Mutations in a minibinder against a Sphingomonas oxidoreductase

The target is an SgcJ/EcaC family oxidoreductase from Sphingomonas, or possibly one domain of it.

Target sequence: MVMATLLAGASGAPYAAPDTETRRMLSQDDLTAIKAMVPAMEAAWRTHDAAAYAGQFVPDAEHVNAYGMWWRGRAEVEQGIAFALSRIYPDNPIVASDASVSAVGANVAILQYRWRLKPYSDPDGTHYADPQGRVTDVVVRTDAGWRIRNFQSTFINPNVPQPR

Starting binder: MTEEEKEKAERAKEMYEWLTEKYKEHGNEEALEQLQQLAAQNDDLGLWDAFKPSKVNIAMVLDFMGEDPDRVYEFLK

This is the structural model for those sequences.
């Protein structure tokens, strides 16, 4: 049997895309809906609406903030973001850019975007002259629309150049 | 060590002891492990410096535990 050998060089998949249908792209409506999650997040952040922010998550979602703190479940997301918006970012609307969506399958996608805040000093006196980062969201289709299953944010060091 | 440095060291020790009690009380094993590791790396004056830039994140953890998040700021005034 030579199935793996015959497919290895020509198919473009090194292993085993076990189902070619998993390469199917999302519809334009799906892409639009997923990208719309970004301005919805910006609006929730700007208005300090922790419930709206957390409402983008499925109930058992996981969230790792830019400090590496791990919030488990929508209830913890709501509590953590409410604390952060009131105590860390009381007047600092977030601005996102460069949103990118890629399909993982028909019901799962990766949403990537950059965020930036105004310069600020946190309550501990640490000053952030150019606070920015990148978010990766694993988003899933639900009966109520697209929702975040996993969120990860990473600070960008503004003194480290990007490859692109 | 100056009198100011002695007071900072005592405040940091009080904060360490209080956080240890609260993390144990609430079963927050990860926070307790991190706190113990920090204390193993520092004397009491070093703990003052290590705690000072971390207050808001400690406060957030206290809030998750149902404790008064503002208590952390009383130790490190």
């Amino acid at each position: 049997m030579v199935m793996a050998t015959l497919l290895a060089g020509a198919s473009g998949a090194p292993y085993a895309a076990p189902d070619t249908e998993t390469r199917r792209m999302l519809s334009q409506d799906d892409l639009t809906a997923i990208k719309a999650m970004v301005p919805a997040m910006e609006a929730a952040w700007r208005t300090h609406d922790a419930a709206a922010y957390a409402g983008q998550f499925v109930p058992d979602a996981e969230h790792v903030n830019a400090y590496g703190m791990w919030w488990r479940g929508r209830a913890e997301v709501e509590q953590g973001i409410a604390f952060a918006l009131s105590r860390i970012y009381p007047d600092n609307p977030i601005v996102a850019s460069d949103a990118s969506v890629s399909a993982v399958g028909a019901n799962v996608a990766i949403l990537q975007y950059r965020w930036r805040l105004k310069p600020y000093s946190d309550p501990d006196g640490t000053h952030y002259a150019d606070p920015q980062g990148r978010v990766t969201d694993v988003v899933v289709r639900t009966d109520a629309g697209w929702r975040i299953r996993n969120f990860q944010s990473t600070f960008i060091n503004p003194n480290v150049p990007q490859p692109r | 060590m100056t009198e100011e440095e002695k007071e900072k060291a005592e405040r940091a020790k009080e904060m360490y002891e209080w956080l240890t009690e609260k993390y144990k009380e609430h079963g927050n094993e990860e926070a307790l492990e991190q706190l113990q590791q920090l204390a193993a790396q520092n004397d009491d004056l070093g703990l003052w410096d290590a705690f000072k830039p971390s207050k808001v994140n400690i406060a957030m953890v206290l809030d998750f535990m149902g404790e008064d998040p503002d208590r952390v700021y009383e130790f490190l005034k």

Every structure and binding outcome described here is a computed prediction, not a measurement.

The first candidate takes the starting binder as its template, with aspartate in place of Ala59 and glutamate in place of Asp63, both in helix 3. Ala59 grazes the target's Phe83, while Asp63 rests against that ring and hydrogen-bonds to the target's Gln79. The predicted effect is strongly negative. No reliable binding arrangement emerges, so contacts cannot explain the loss.

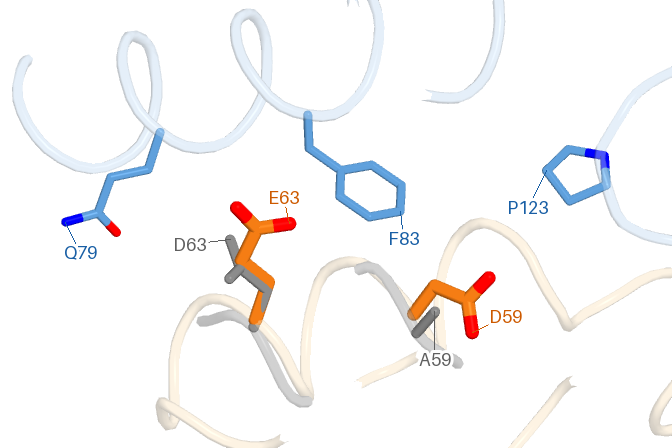
Aspartate for Ala59 and glutamate for Asp63 near target Gln79, Phe83 and Pro123, with old side chains gray, new ones orange and target residues blue. Dashes in these pictures mark polar contacts in a single prediction; the discussion ignores those that don't recur across predictions.

Next come phenylalanine in place of Pro53, which skims the target's Asp124 and Thr126, and alanine in place of Val61, which lies against its Met69. The candidate ranks worse. Phe53 finds no stable partner, and Ala61 hardly reaches Met69. Binder Lys55 and Val56 lose their backbone hydrogen bonds to Asp124, and new salt bridges nearby apparently fail to compensate.

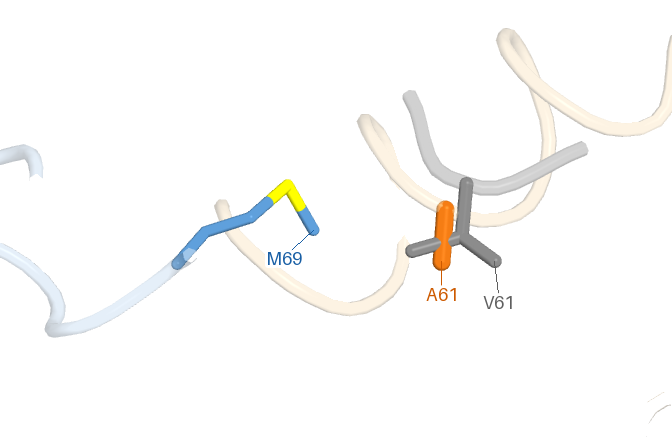
Alanine for Val61 beside target Met69.

Methionine in place of Lys52, which brushes the target's Asp124, is paired with tryptophan in place of Asp70, a helix 4 residue salt-bridged to the target's Arg87. Predicted affinity falls. Met52 remains peripheral, while Trp70 leans on the target's Phe83 and Arg87, probably a poor exchange for the charge pair.

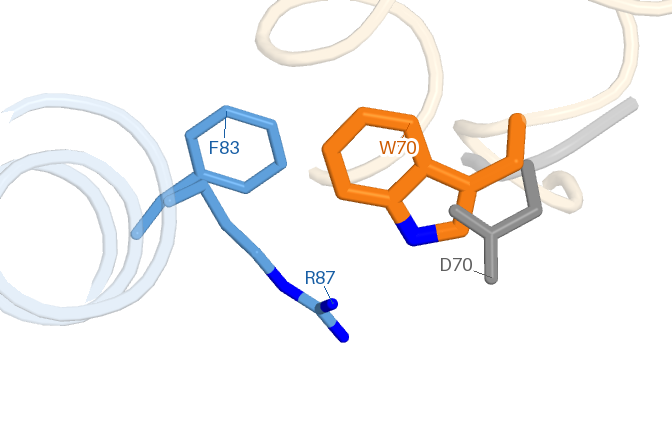
Tryptophan for Asp70 beside target Phe83 and Arg87.

Another candidate has histidine in place of Asn57 and methionine in place of Phe64. Asn57 lightly touches the target's Tyr67 and Met69, and Phe64 covers its Trp71, Glu76, Gln79 and Gly80. The result is a predicted gain, and this becomes the template. His57 settles against Tyr67, while Met64 keeps all the old contacts except Gly80. Ring-to-ring packing may be responsible, though this pair alone cannot assign credit.

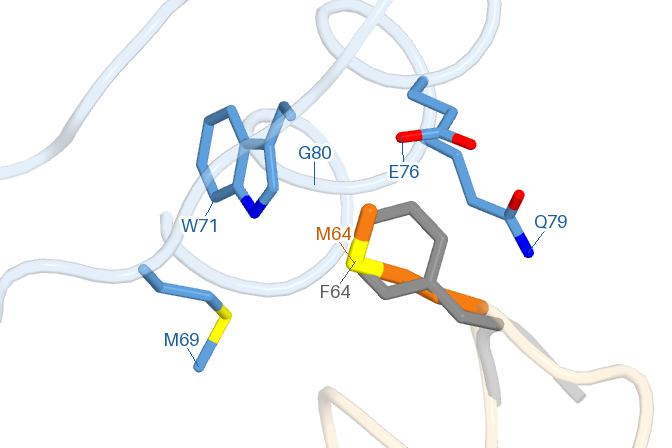
Methionine for Phe64 among target Met69, Trp71, Glu76, Gln79 and Gly80.

Leucine in place of Val56 enlarges a residue that nestles among the target's Ile88, Pro123 and Asp124, with a backbone hydrogen bond to the last. The predicted effect is negative. Leu56 keeps the bond and also reaches the target's Tyr67, Met69, Phe83 and Asp122. The wider contact does not explain the loss, although the site may suit a more compact side chain.

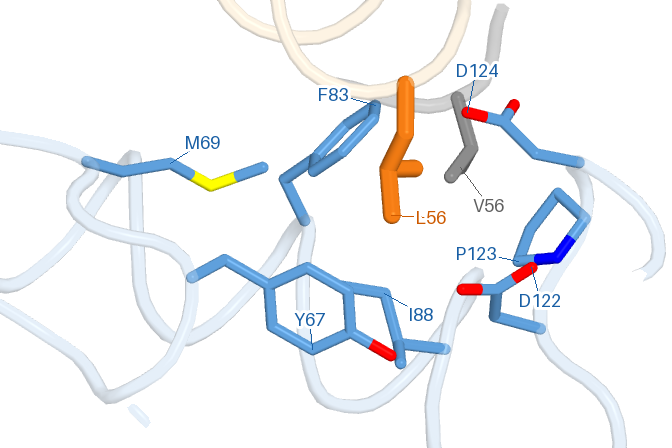
Leucine for Val56 among target Tyr67, Met69, Phe83, Ile88 and Asp122 to Asp124.

Arginine goes in place of both Lys52 and Ala59, which only just reach the target's Asp124 and Phe83, respectively. Predicted affinity falls steeply. Arg52 forms a salt bridge to Asp124, but Arg59 lies on Phe83 with its charge near the target's Arg87, and the backbone bonds to Asp124 disappear. Repulsion may contribute, as may bulk at position 59.

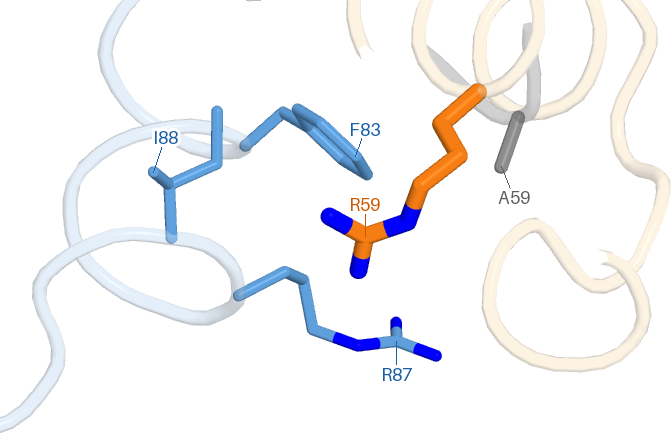
Arginine for Ala59 near target Phe83, Arg87 and Ile88.

The following candidate carries isoleucine in place of Met60 and methionine in place of Val61. Both old residues touch the target's Met69, and Met60 also spans its Trp71, Phe83 and Ala84. This one ranks far worse. Met61 retains its partner, but Ile60 loses Trp71 and Ala84, suggesting that a shorter, branched chain cannot stretch across this hydrophobic patch. Neither mutation is tested alone.

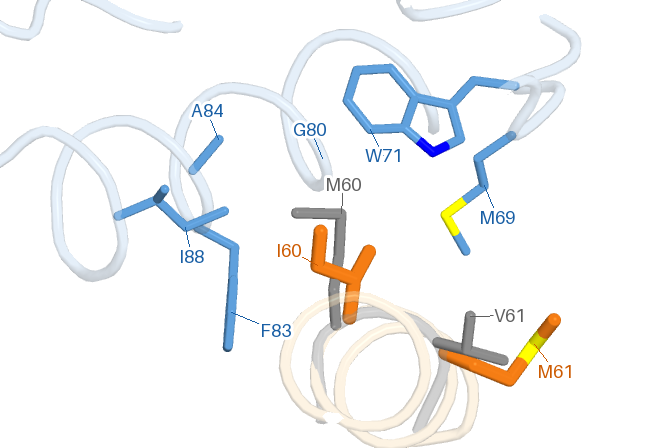
Isoleucine for Met60 and methionine for Val61 near target Met69, Trp71, Phe83 and Ala84.

Glutamine in place of His57 removes the ring that meets the target's Tyr67. A predicted loss follows. Gln57 touches both Tyr67 and the target's Met69, but a flexible amide is probably a poorer partner for tyrosine than a flat aromatic ring.

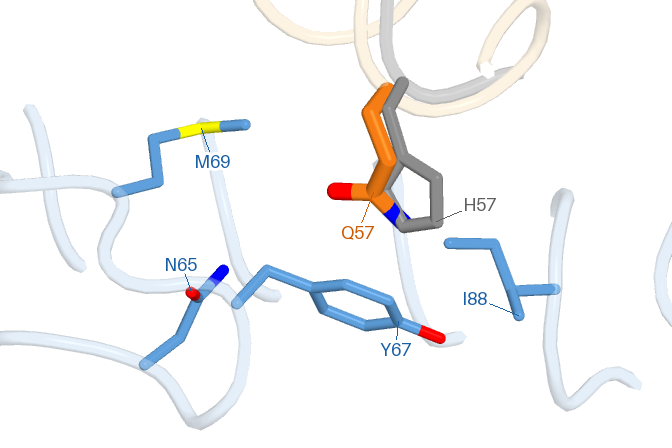
Glutamine for His57 near target Asn65, Tyr67, Met69 and Ile88.

Glutamate in place of Lys55 reverses the charge of a residue that lies along the target's Asp124 and makes a backbone hydrogen bond to it. The predicted loss is large. Glu55 stays beside Asp124 without that bond, and the two carboxylates likely repel.

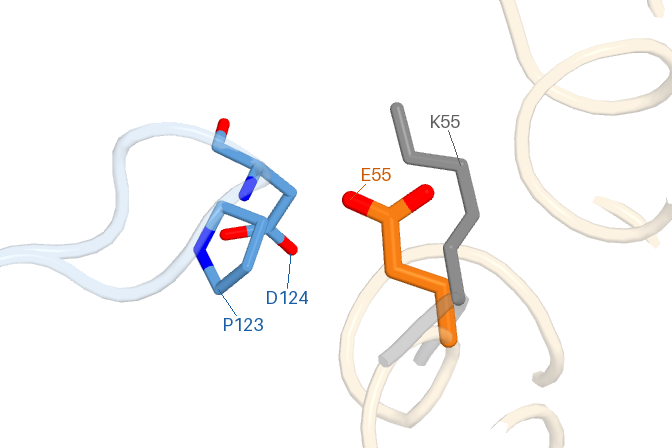
Glutamate for Lys55 beside target Pro123 and Asp124.

Alanine in place of Lys55 trims the same side chain beside the target's Asp124 to a methyl group. Predicted affinity rises, and the mutation joins the template. Ala55 keeps the backbone bond, and binder Tyr73 gains a hydrogen bond to Asp124. The backbone thus seems to do the useful work, and dropping the long, mobile lysine may ease the fit against this target loop.

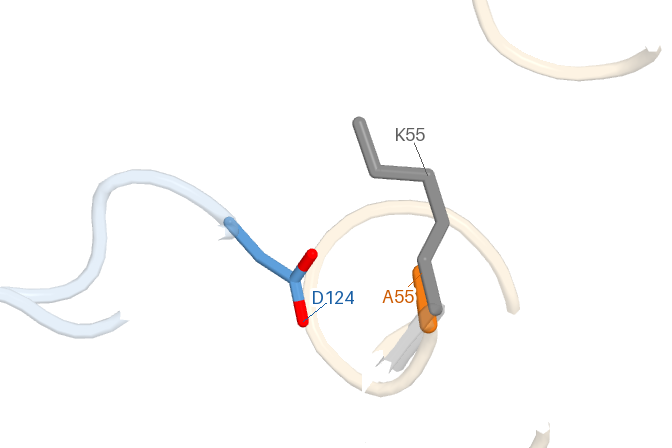
Alanine for Lys55 beside target Asp124.

Phenylalanine in place of Met64, which touches the target's Trp71, Glu76 and Gln79, restores the starting residue. The predicted effect is about neutral, so the template keeps methionine. Phe64 recovers contact with the target's Gly80 to no evident benefit. Either hydrophobic residue appears to serve, which points to His57 as the source of their earlier joint gain.

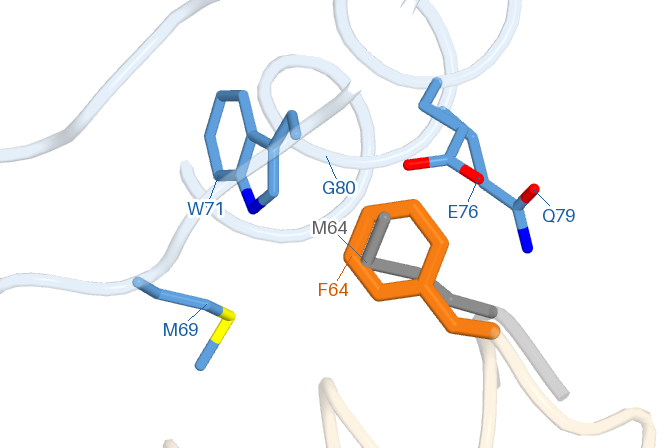
Phenylalanine for Met64 among target Met69, Trp71, Glu76, Gln79 and Gly80.

Serine in place of Ala55 and lysine in place of Val56 alter both residues with backbone bonds to the target's Asp124. In this template, Val56 also meets the target's Phe83, Ile88 and Pro123. The candidate ranks far worse. Ser55 hydrogen-bonds to Asp124, and Lys56 finds the target's Asp122 and nearby tyrosines, yet both backbone bonds vanish, as do those from binder Asp63 to target Gln79. Accommodating a charge at this largely nonpolar spot may displace the helix.

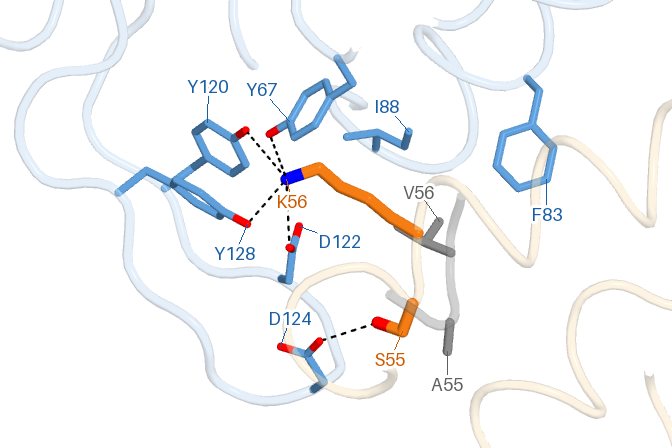
Serine for Ala55 and lysine for Val56 near target Tyr67, Ile88, Tyr120, Asp122, Asp124 and Tyr128.

Asparagine in place of His57 returns the neighbor of the target's Tyr67 to its starting identity. Predicted affinity falls. Asn57 touches the target's Tyr67 and Met69, but binder Ala55 and Val56 lose their backbone bonds to its Asp124. This isolates the benefit of histidine, whose ring may help seat the helix.

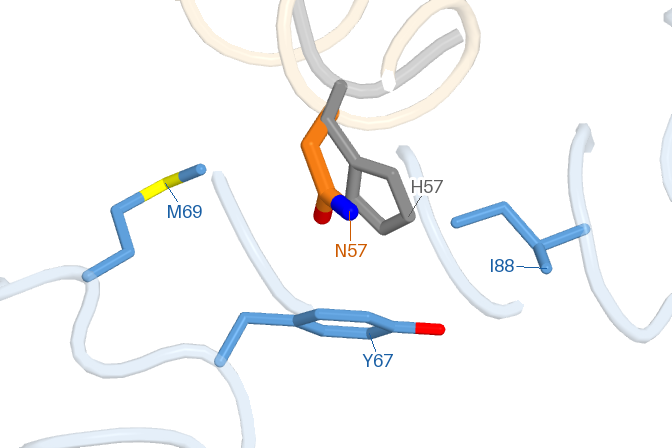
Asparagine for His57 near target Tyr67, Met69 and Ile88.

Glutamate in place of Ala59 puts an acid at the edge of the target's Phe83. The predicted effect is strongly negative. Glu59 lies against Phe83 and even forms a salt bridge to the target's Arg87, but binder Val56 and Tyr73 give up side-chain contacts with its Asp124. Since candidates with either charge at position 59 fare badly, size is the likelier problem.

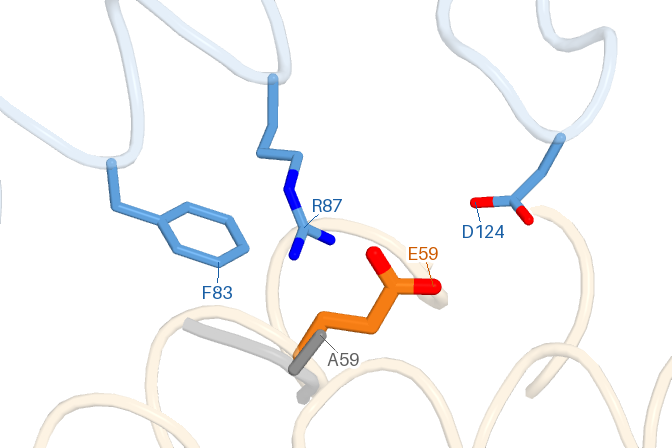
Glutamate for Ala59 near target Phe83, Arg87 and Asp124.

Asparagine in place of His57, which meets the target's Tyr67, is now combined with isoleucine in place of Ala59, which grazes its Phe83. There is a large predicted loss. The binder cannot be placed reliably, leaving no contacts to interpret. The drop exceeds that for asparagine alone, suggesting that even nonpolar bulk is unwelcome at position 59.

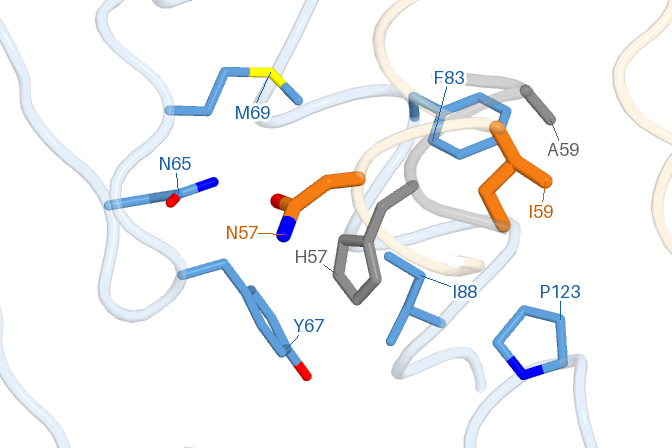
Asparagine for His57 and isoleucine for Ala59 near target Tyr67, Met69, Phe83 and Ile88.

Tyrosine in place of Met60 brings a ring to the position facing the target's Met69, Trp71, Phe83 and Ala84. Predicted affinity falls sharply. Tyr60 keeps these partners, adds the target's Ile88 and hydrogen-bonds to its Gly80 backbone. However, binder Asp63 loses a hydrogen bond to the target's Gln79, and binder Met64 loses touch with that residue, so the rigid ring may wedge its neighbors away.

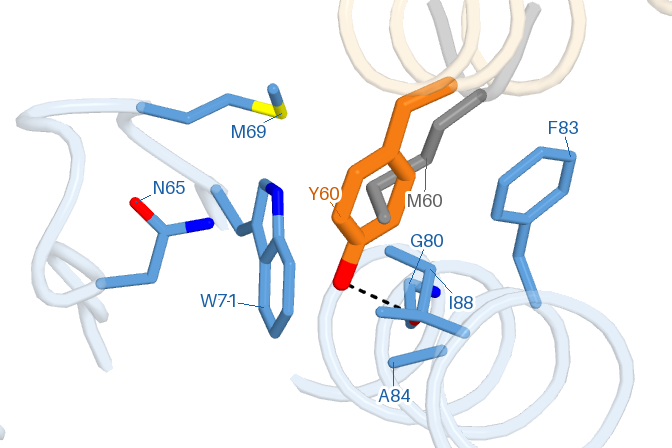
Tyrosine for Met60 among target Met69, Trp71, Gly80, Phe83, Ala84 and Ile88.

The best design overall has alanine in place of Lys55, histidine in place of Asn57 and methionine in place of Phe64. It ranks far better than the starting binder, and its interface is predicted with confidence.

Final binder: MTEEEKEKAERAKEMYEWLTEKYKEHGNEEALEQLQQLAAQNDDLGLWDAFKPSAVHIAMVLDMMGEDPDRVYEFLK

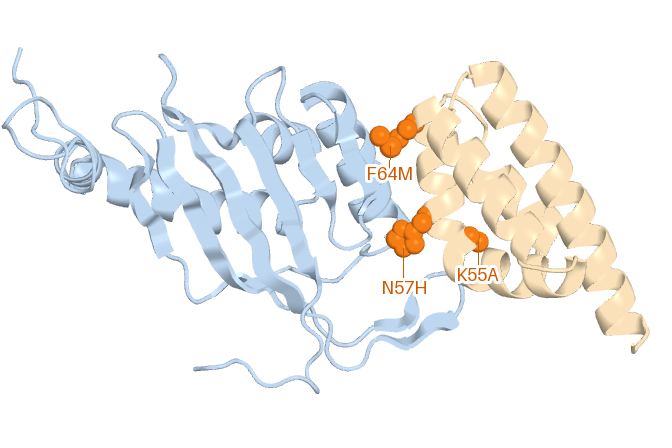
The final complex, with the target pale blue, the binder pale orange and side chains that differ from the start as orange spheres.

The predictions favor an interface carried by the binder's helix 3. A small, neutral Ala55 and a compact Val56 make backbone hydrogen bonds to the target's Asp124, and His57 offers a ring to its Tyr67. Position 59 does best as alanine. Flexible Met60 spans the target's hydrophobic patch around Met69, Trp71 and Phe83, flanked by binder Val61 and either methionine or phenylalanine at 64. Binder Asp63, Asp70 and Tyr73 supply polar links to the target's Gln79, Arg87 and Asp124, respectively, though none is tested alone.

The predictions disfavor an acid at binder position 55, a larger or charged residue at 56, an amide at 57, added bulk at 59, and tyrosine or probably a branched chain at 60. Extra contacts and salt bridges tend not to pay when they cost the hydrogen bonds to the target's Asp124 or Gln79.